Interviewer: What chemical problem does this site on Archease, from Thermoprotei, pose for a nanobody?

Designer: It mixes greasy side chains with charged ones across helix, strand and loop. A binder has to cover the nonpolar surface while leaving the nearby charges with partners or access to water. All structures and outcomes here are computed, not measured, with each mutation's effect inferred from how a predicted interface scores.

Interviewer: The target sequence is: MSDIEDSLNKIKELEHTADVLYEITADDLLELFELAAISMFNTMTDIKKVVPRDCKEISAEGFDLENLLYRWLENLLIDHDLTGYVYSKIMQLNMTIFREDRSEKMILRGVVCGEKFDRERHEARLVVKAVTYSQMFIHRTSDGRWRTYIVYDI

The starting nanobody is: DVQLVESGGGSVQAGGSLRLSCAASGRTSDIYALAWFRQAPGKEREFVVAILRDTGATSYADSVKGRFTISVDNAKDTVYLQMNSLKPEDTAVYYCAAKTFPGFSGSEYQYWGLGTQVTVSS

The predicted pose of the binder on its target:
Amino acid sequence: MSDIEDSLNKIKELEHTADVLYEITADDLLELFELAAISMFNTMTDIKKVVPRDCKEISAEGFDLENLLYRWLENLLIDHDLTGYVYSKIMQLNMTIFREDRSEKMILRGVVCGEKFDRERHEARLVVKAVTYSQMFIHRTSDGRWRTYIVYDI
Amino acid sequence: DVQLVESGGGSVQAGGSLRLSCAASGRTSDIYALAWFRQAPGKEREFVVAILRDTGATSYADSVKGRFTISVDNAKDTVYLQMNSLKPEDTAVYYCAAKTFPGFSGSEYQYWGLGTQVTVSS
């Protein structure tokens, strides 16, 4: 081997998956959870082409808002991975907070509507491999709205 | 290759119970998810329940929630479906299915058993 340039010519960088990052701003807290779900499915496909024909109740439980958002999105991703459904409409969201002794328990329930992914009608965009806590920080903006960042592994 | 063999089907009166088994063989380490589907005469095959092998996370069709339970015995590479409070509309051929990766490129189940008949009489 004559030099380092010869070595580097034998090394090829390959394509690797990058994360996607969203900033979500909502008028209220439940809308933030709705928009988060929309962001995940729109990463996967053009949700404007997803007919909300079949509906299912999805729930999540968490100990704070970020944990609840993570579990909400994770449960939706698991359902997608198991059923092949993509969802374009979220409705009837309800959050209940229980305080027992020194702990909090938050429950989110909602109805998600969509259809099974169909290669003939739907665009295959990106595979979402995981929901992450990276950069997730649910807070109030100075004008009184709700904001967070969400990173999906793809 | 993955091979799936169902067993445990049969006839039962409404309100009764059955337990289905699906034995997986071959390259079972590649399995990401296992599922049960069913098909009644003249109808399309429909999703019943699935489980992620490594985490145990599940998704149930609304029509079977609270009545059916999926479980996995990793030592035997076998998935079970406990069916309780059976109704005549549960009558169908039940198929075991497996998929090897997540997302759209793997959103379809790639491996299927031949099915086992479940008949629920009124």
């Amino acid at each position: 081997m004559s030099d380092i340039e010869d070595s580097l010519n034998k090394i090829k960088e390959l394509e690797h998956t990058a994360d996607v990052l969203y900033e979500i701003t909502a008028d209220d807290l439940l809308e933030l959870f709705e928009l988060a779900a929309i962001s995940m499915f729109n990463t996967m496909t053009d949700i404007k082409k997803v007919v909300p024909r079949d509906c299912k109740e999805i729930s999540a439980e968490g100990f704070d808002l970020e944990n609840l958002l993570y579990r909400w999105l994770e449960n939706l991703l698991i359902d997608h991975d198991l059923t092949g459904y993509v969802y374009s409409k979220i409705m009837q969201l309800n959050m209940t907070i229980f305080r027992e002794d020194r702990s909090e328990k938050m429950i989110l329930r909602g109805v998600v509507c969509g259809e099974k992914f169909d290669r003939e009608r739907h665009e295959a965009r990106l595979v979402v491999k995981a929901v992450t806590y990276s950069q997730m920080f649910i807070h109030r903006t100075s004008d009184g709205r709700w904001r967070t960042y969400i990173v999906y592994d793809i | 290759d993955v091979q799936l063999v169902e067993s445990g089907g049969g006839s039962v009166q409404a309100g009764g119970s059955l337990r289905l088994s699906c034995a997986a063989s071959g390259r079972t380490s590649d399995i990401y998810a296992l599922a049960w589907f069913r098909q009644a005469p003249g109808k399309e095959r429909e999703f019943v329940v699935a489980i992620l092998r490594d985490t145990g996370a599940t998704s149930y069709a609304d029509s079977v929630k609270g009545r059916f339970t999926i479980s996995v015995d990793n030592a035997k590479d076998t998935v079970y479906l406990q069916m309780n409070s059976l109704k005549p509309e549960d009558t169908a051929v039940y198929y075991c299915a497996a998929k090897t990766f997540p997302g759209f490129s793997g959103s379809e189940y790639q491996y299927w058993g031949l099915g086992t008949q479940v008949t629920v009489s009124s």

Numbering runs sequentially along each chain, without an antibody scheme. How does the first trial, P102G in the binder's CDR3, fare?

Designer: P102 only grazes target D81 and V127. The predicted effect is negative, and the variant has no reliable pose. Glycine may loosen this version of the loop, but such faint contacts explain little.

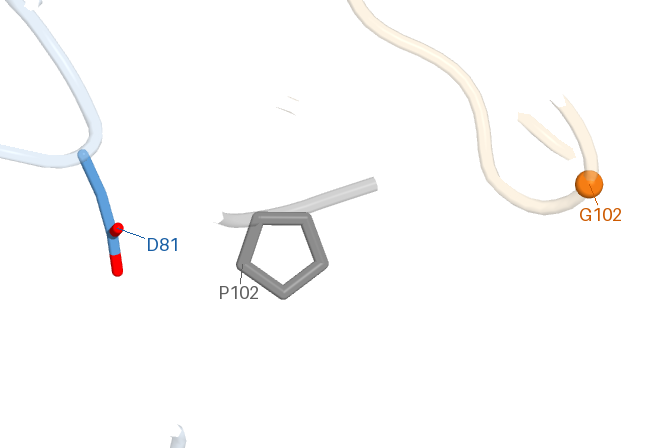
P102G on the earlier design's pose near target D81, with the old side chain gray, the new one orange and target residues blue. The close-ups each come from a single predicted structure, whose polar contacts are dashed; the text goes by what most predictions agree on, which may be fewer bonds.

Interviewer: What about Y32Q, E108V and Y109I?

Designer: In CDR1, Y32 packs against and hydrogen-bonds to target D81. In CDR3, Y109 bonds to the target's L82 backbone, while E108 has no stable partner. Predicted binding is greatly reduced, with no dependable pose. Losing both tyrosines could be responsible, though the mutations can't be separated.

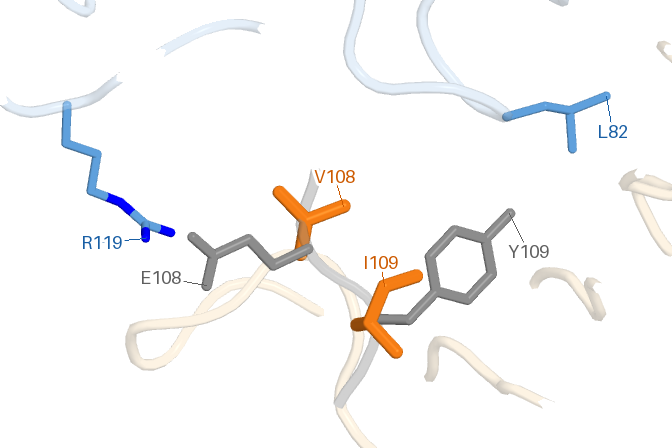
E108V and Y109I on the earlier pose, with target L82 and R119.

Interviewer: And A57L, G103R and Y109F?

Designer: A57 in CDR2 rests on target I78, G103's backbone bonds to target D81, and Y109 bonds to L82. This variant ranks far lower and can't be placed confidently. Phenylalanine lacks tyrosine's hydroxyl, and the larger side chains may crowd the site.

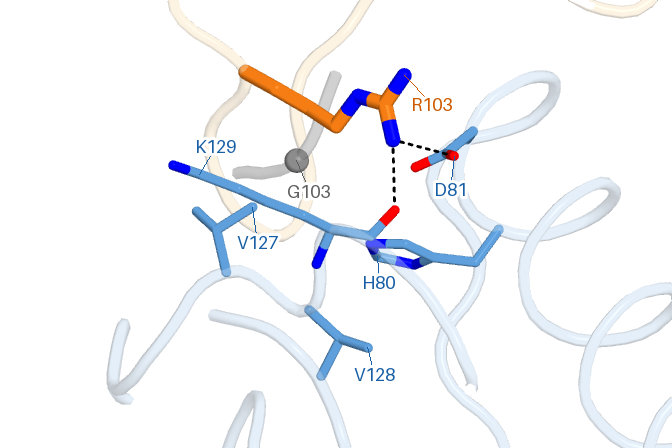
G103R with target H80, D81, V127, V128 and K129.

Interviewer: What happens with A50W, L52M and F104V?

Designer: In CDR2, A50 touches target L82, and L52 touches I78 and L82. CDR3's F104 lies against target M44, H80, V86, F117 and A124. The trio is predicted to diminish binding sharply, and its pose is uncertain. Tryptophan may be too bulky, or valine too short to cover that largely hydrophobic patch.

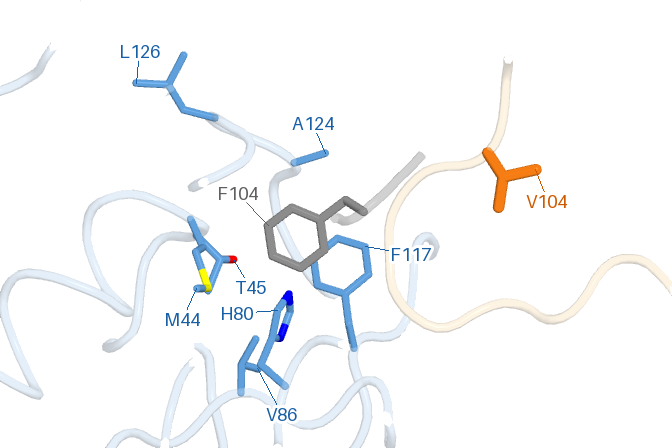
F104V on the earlier pose, with target residues including M44, H80 and F117.

Interviewer: How about T58A, G103P and F104L?

Designer: CDR2's T58 brushes target L82, G103 bonds to D81, and F104 covers the M44 patch. The variant is inferior by the score, again without a trustworthy pose. Proline has no backbone NH to donate and leucine is smaller than phenylalanine, so either could contribute.

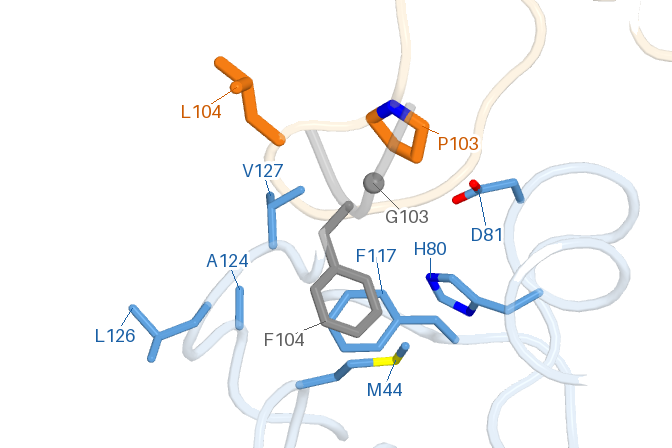
F104L and G103P on the earlier pose, with target residues including M44, D81 and F117.

Interviewer: And S59Y, K99R and P102D?

Designer: S59 in CDR2 hydrogen-bonds to target K56 and D79 and packs against L82. CDR3's K99 bonds to the D81 backbone, and P102 is marginal. The predicted effect is strongly negative, and no convincing pose emerges. Tyrosine may not fit serine's niche, and the new aspartate could repel target D81.

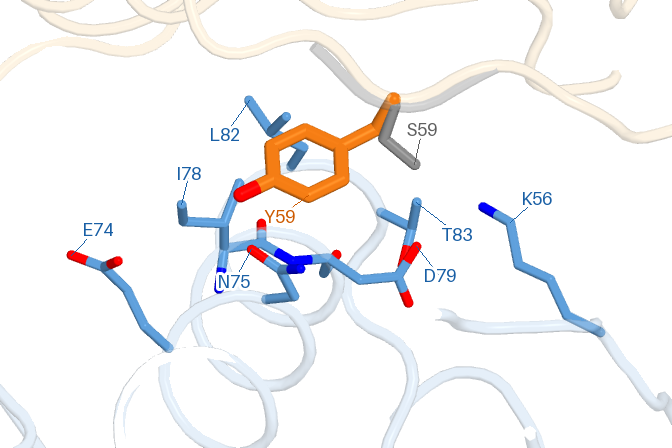
S59Y on the earlier pose, with target residues including K56, D79 and L82.

Interviewer: What does L52I do alone?

Designer: L52 sits against target I78 and L82. Predicted binding is greatly improved, so this becomes the working design. I52 keeps only L82, and binder Y32 loses its bond to D81. However, framework D62 now packs against target K56, and both D62 and K65 bond to the target's E57 backbone. Isoleucine branches nearer the backbone, which may let the nanobody settle against that strand.

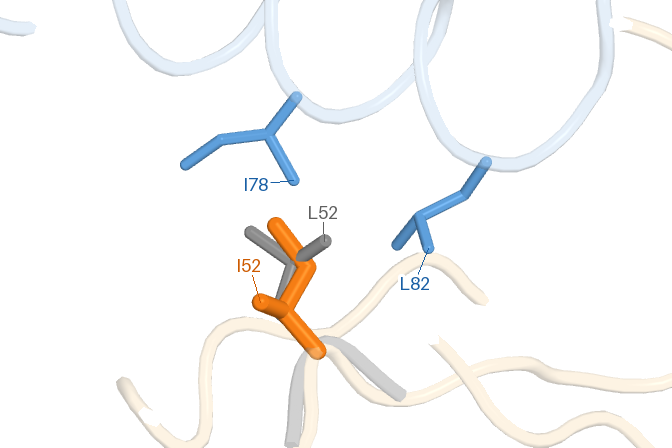
L52I with target I78 and L82.

Interviewer: On that background, what about G103P, F104G and S107A?

Designer: G103 bonds to target D81. F104 covers target M44, H80, F117 and A124, and its backbone bonds to R119. S107 skims G84 and K116. The variant ranks lower. A107 packs against target T83, but P103 merely grazes D81 and V127, and G104 only brushes V127. Uncovering the hydrophobic patch is a likely cost.

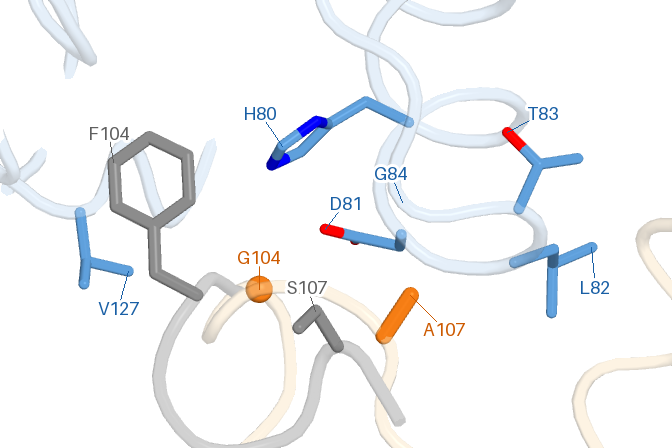
F104G and S107A, with the old binder laid onto the new pose, near target residues including T83 and V127.

Interviewer: And G103P by itself?

Designer: That replaces the glycine bonded to target D81. Predicted binding is reduced. P103 makes no lasting contact, and although Y32 regains its D81 bond, F104 leaves target M44, H80 and F117. Proline apparently reshapes the loop and pulls the ring away.

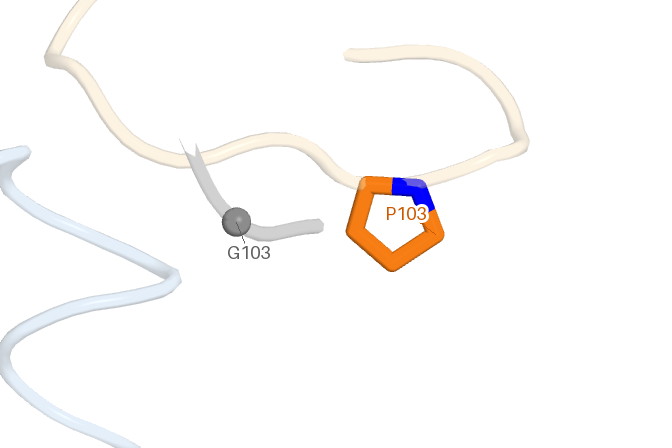
G103P, with the old binder laid onto the new pose and no target residue close enough to draw.

Interviewer: What about F104G, G106S and S107A?

Designer: F104 covers the patch, G106 has no regular partner, and S107 is peripheral. This is inferior to the working design by the score. G104's backbone bonds to target H80, and binder S105 packs against F117, while S106 brushes R119 and A107 brushes G84. These small residues probably can't replace the ring's coverage.

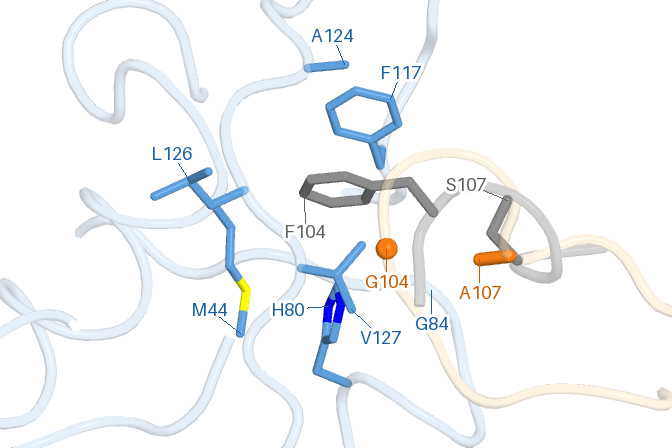
F104G and S107A with target residues including M44, H80, G84 and F117.

Interviewer: And G103P with S105L?

Designer: G103 bonds to target D81, and S105 just reaches R119. The pair is predicted to boost binding and is carried forward. As with proline alone, P103 has no steady partner, Y32 regains its bond, and F104 leaves the patch. Now, though, L105 packs against target M44, F117 and A124. Since proline alone ranks lower, leucine makes the difference, probably by filling the vacated surface.

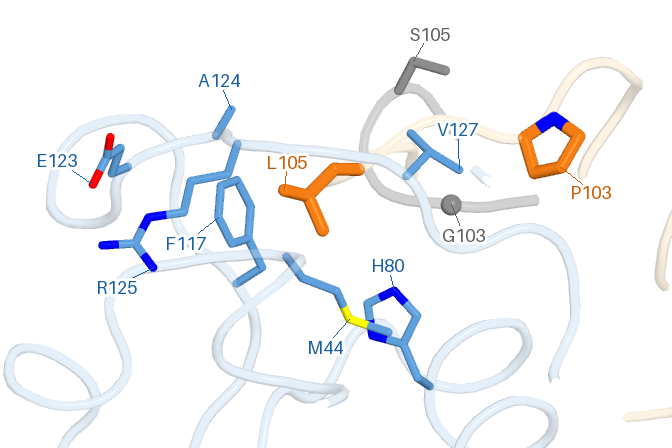
S105L and G103P, with the old binder laid onto the new pose, near target residues including M44, F117 and A124.

Interviewer: What do F104G, S107A and Q110D do from there?

Designer: F104 now only skims target V127, and the other two have no stable contacts. The predicted effect is positive, and all three join the working design. None of the new residues holds a steady contact, so contacts don't explain the gain. With L105 on the patch, the ring seems dispensable.

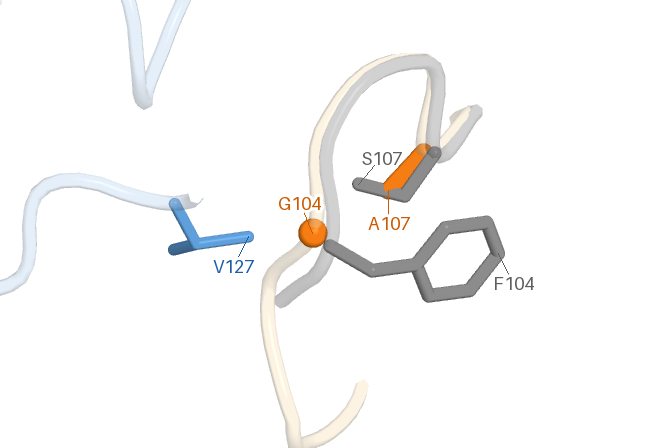
F104G and S107A with target V127.

Interviewer: How about D54A, P102G and G106S?

Designer: CDR2's D54 and CDR3's P102 have no lasting partners, and G106 grazes target F117. The variant ranks higher and is kept. A54 stays free, G102 brushes target D81, and S106 brushes G84 and F117. Binder K99 trades its backbone bond for a salt bridge with D81, Y32 packs against D81, and G104 bonds to H80, although binder E108 loses a salt bridge to K116. The loop may seat better, but no single mutation earns the credit. P102G ranks lower alone in the starting design, so context may matter.

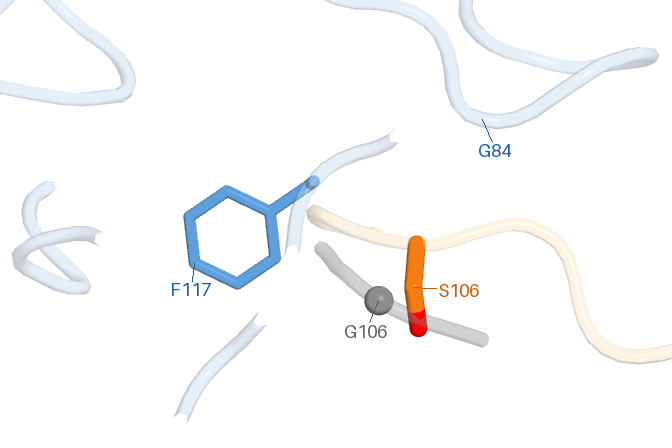
G106S with target G84 and F117.

Interviewer: And L105I?

Designer: L105 packs against target M44, F117, A124 and V127. Predicted binding is reduced. Isoleucine keeps M44 and F117 but loses the others, suggesting that leucine's shape spans this patch better.

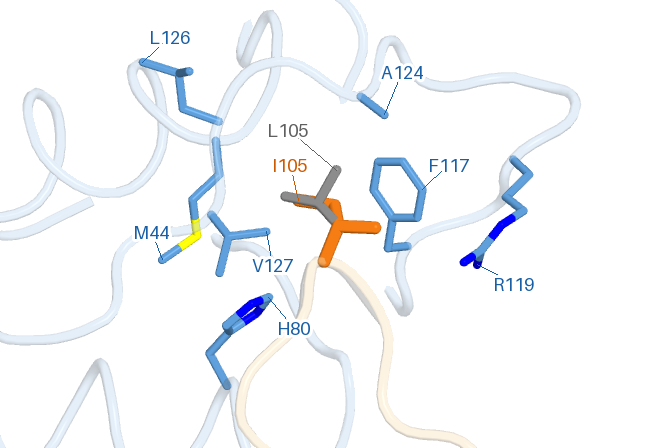
L105I with target residues including M44, F117, A124 and V127.

Interviewer: What about K99Y, P103K and A107H?

Designer: K99 forms the salt bridge with target D81, P103 packs against D81, and A107 against T83. The variant ranks far lower. K103 takes over the bridge, packs against D81 and K129, and bonds to the V128 and K129 backbones. H107 touches H80, D81 and G84, and binder E108 regains K116. But Y99 has no stable partner, Y32 loses D81, and G104 loses H80. The new contacts probably don't compensate for that disrupted network.

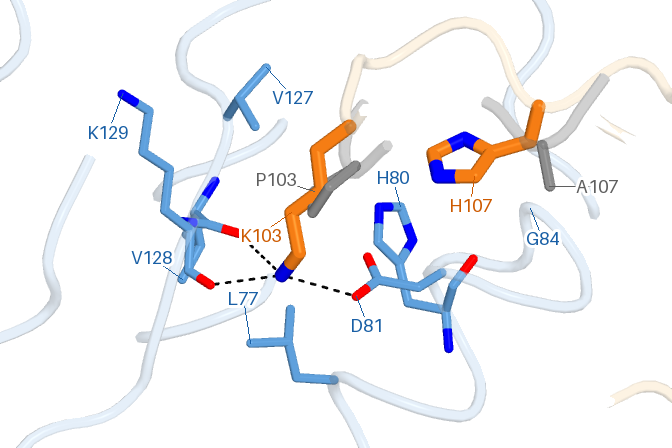
A107H and P103K with target residues including H80, D81, G84 and K129.

Interviewer: Which design comes out best overall?

Designer: The one carrying L52I, D54A, P102G, G103P, F104G, S105L, G106S, S107A and Q110D. It ranks far higher than the start, with a confidently predicted interface.

Its sequence is: DVQLVESGGGSVQAGGSLRLSCAASGRTSDIYALAWFRQAPGKEREFVVAIIRATGATSYADSVKGRFTISVDNAKDTVYLQMNSLKPEDTAVYYCAAKTFGPGLSAEYDYWGLGTQVTVSS

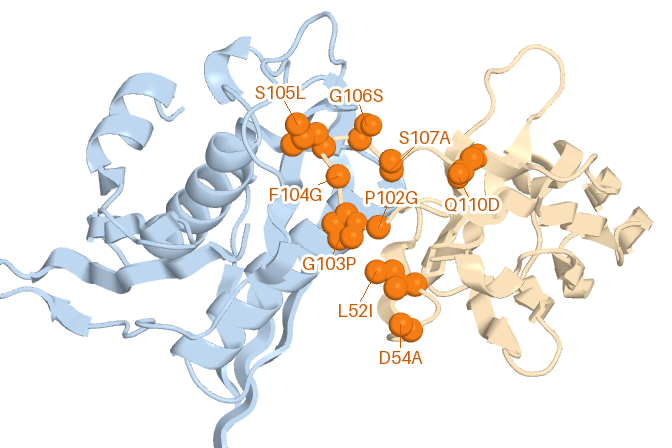
The final complex, with the target pale blue, the binder pale orange and side chains that differ from the start as orange spheres.

Interviewer: So what does this target want from a binder?

Designer: The predictions favor a hydrophobic side chain over target M44, F117 and A124, best supplied here by leucine at binder position 105 following P103 and G104. They favor nonpolar packing on the target's I78, L82 and T83, from binder A57, A50, I52, F47 and A107, with isoleucine preferred to leucine at 52.

Polar partners complete the modelled interface: binder K99 and Y32 for target D81, Y109 for the L82 backbone, S59 for K56 and D79, and D62 and K65 for the E57 backbone.

The predictions disfavor uncovering the hydrophobic patch, or putting isoleucine at 105. Bulky replacements at 50, 57, 59 and 99, and loss of the tyrosines at 32 and 109, also look risky, though those appear only in combination with other mutations.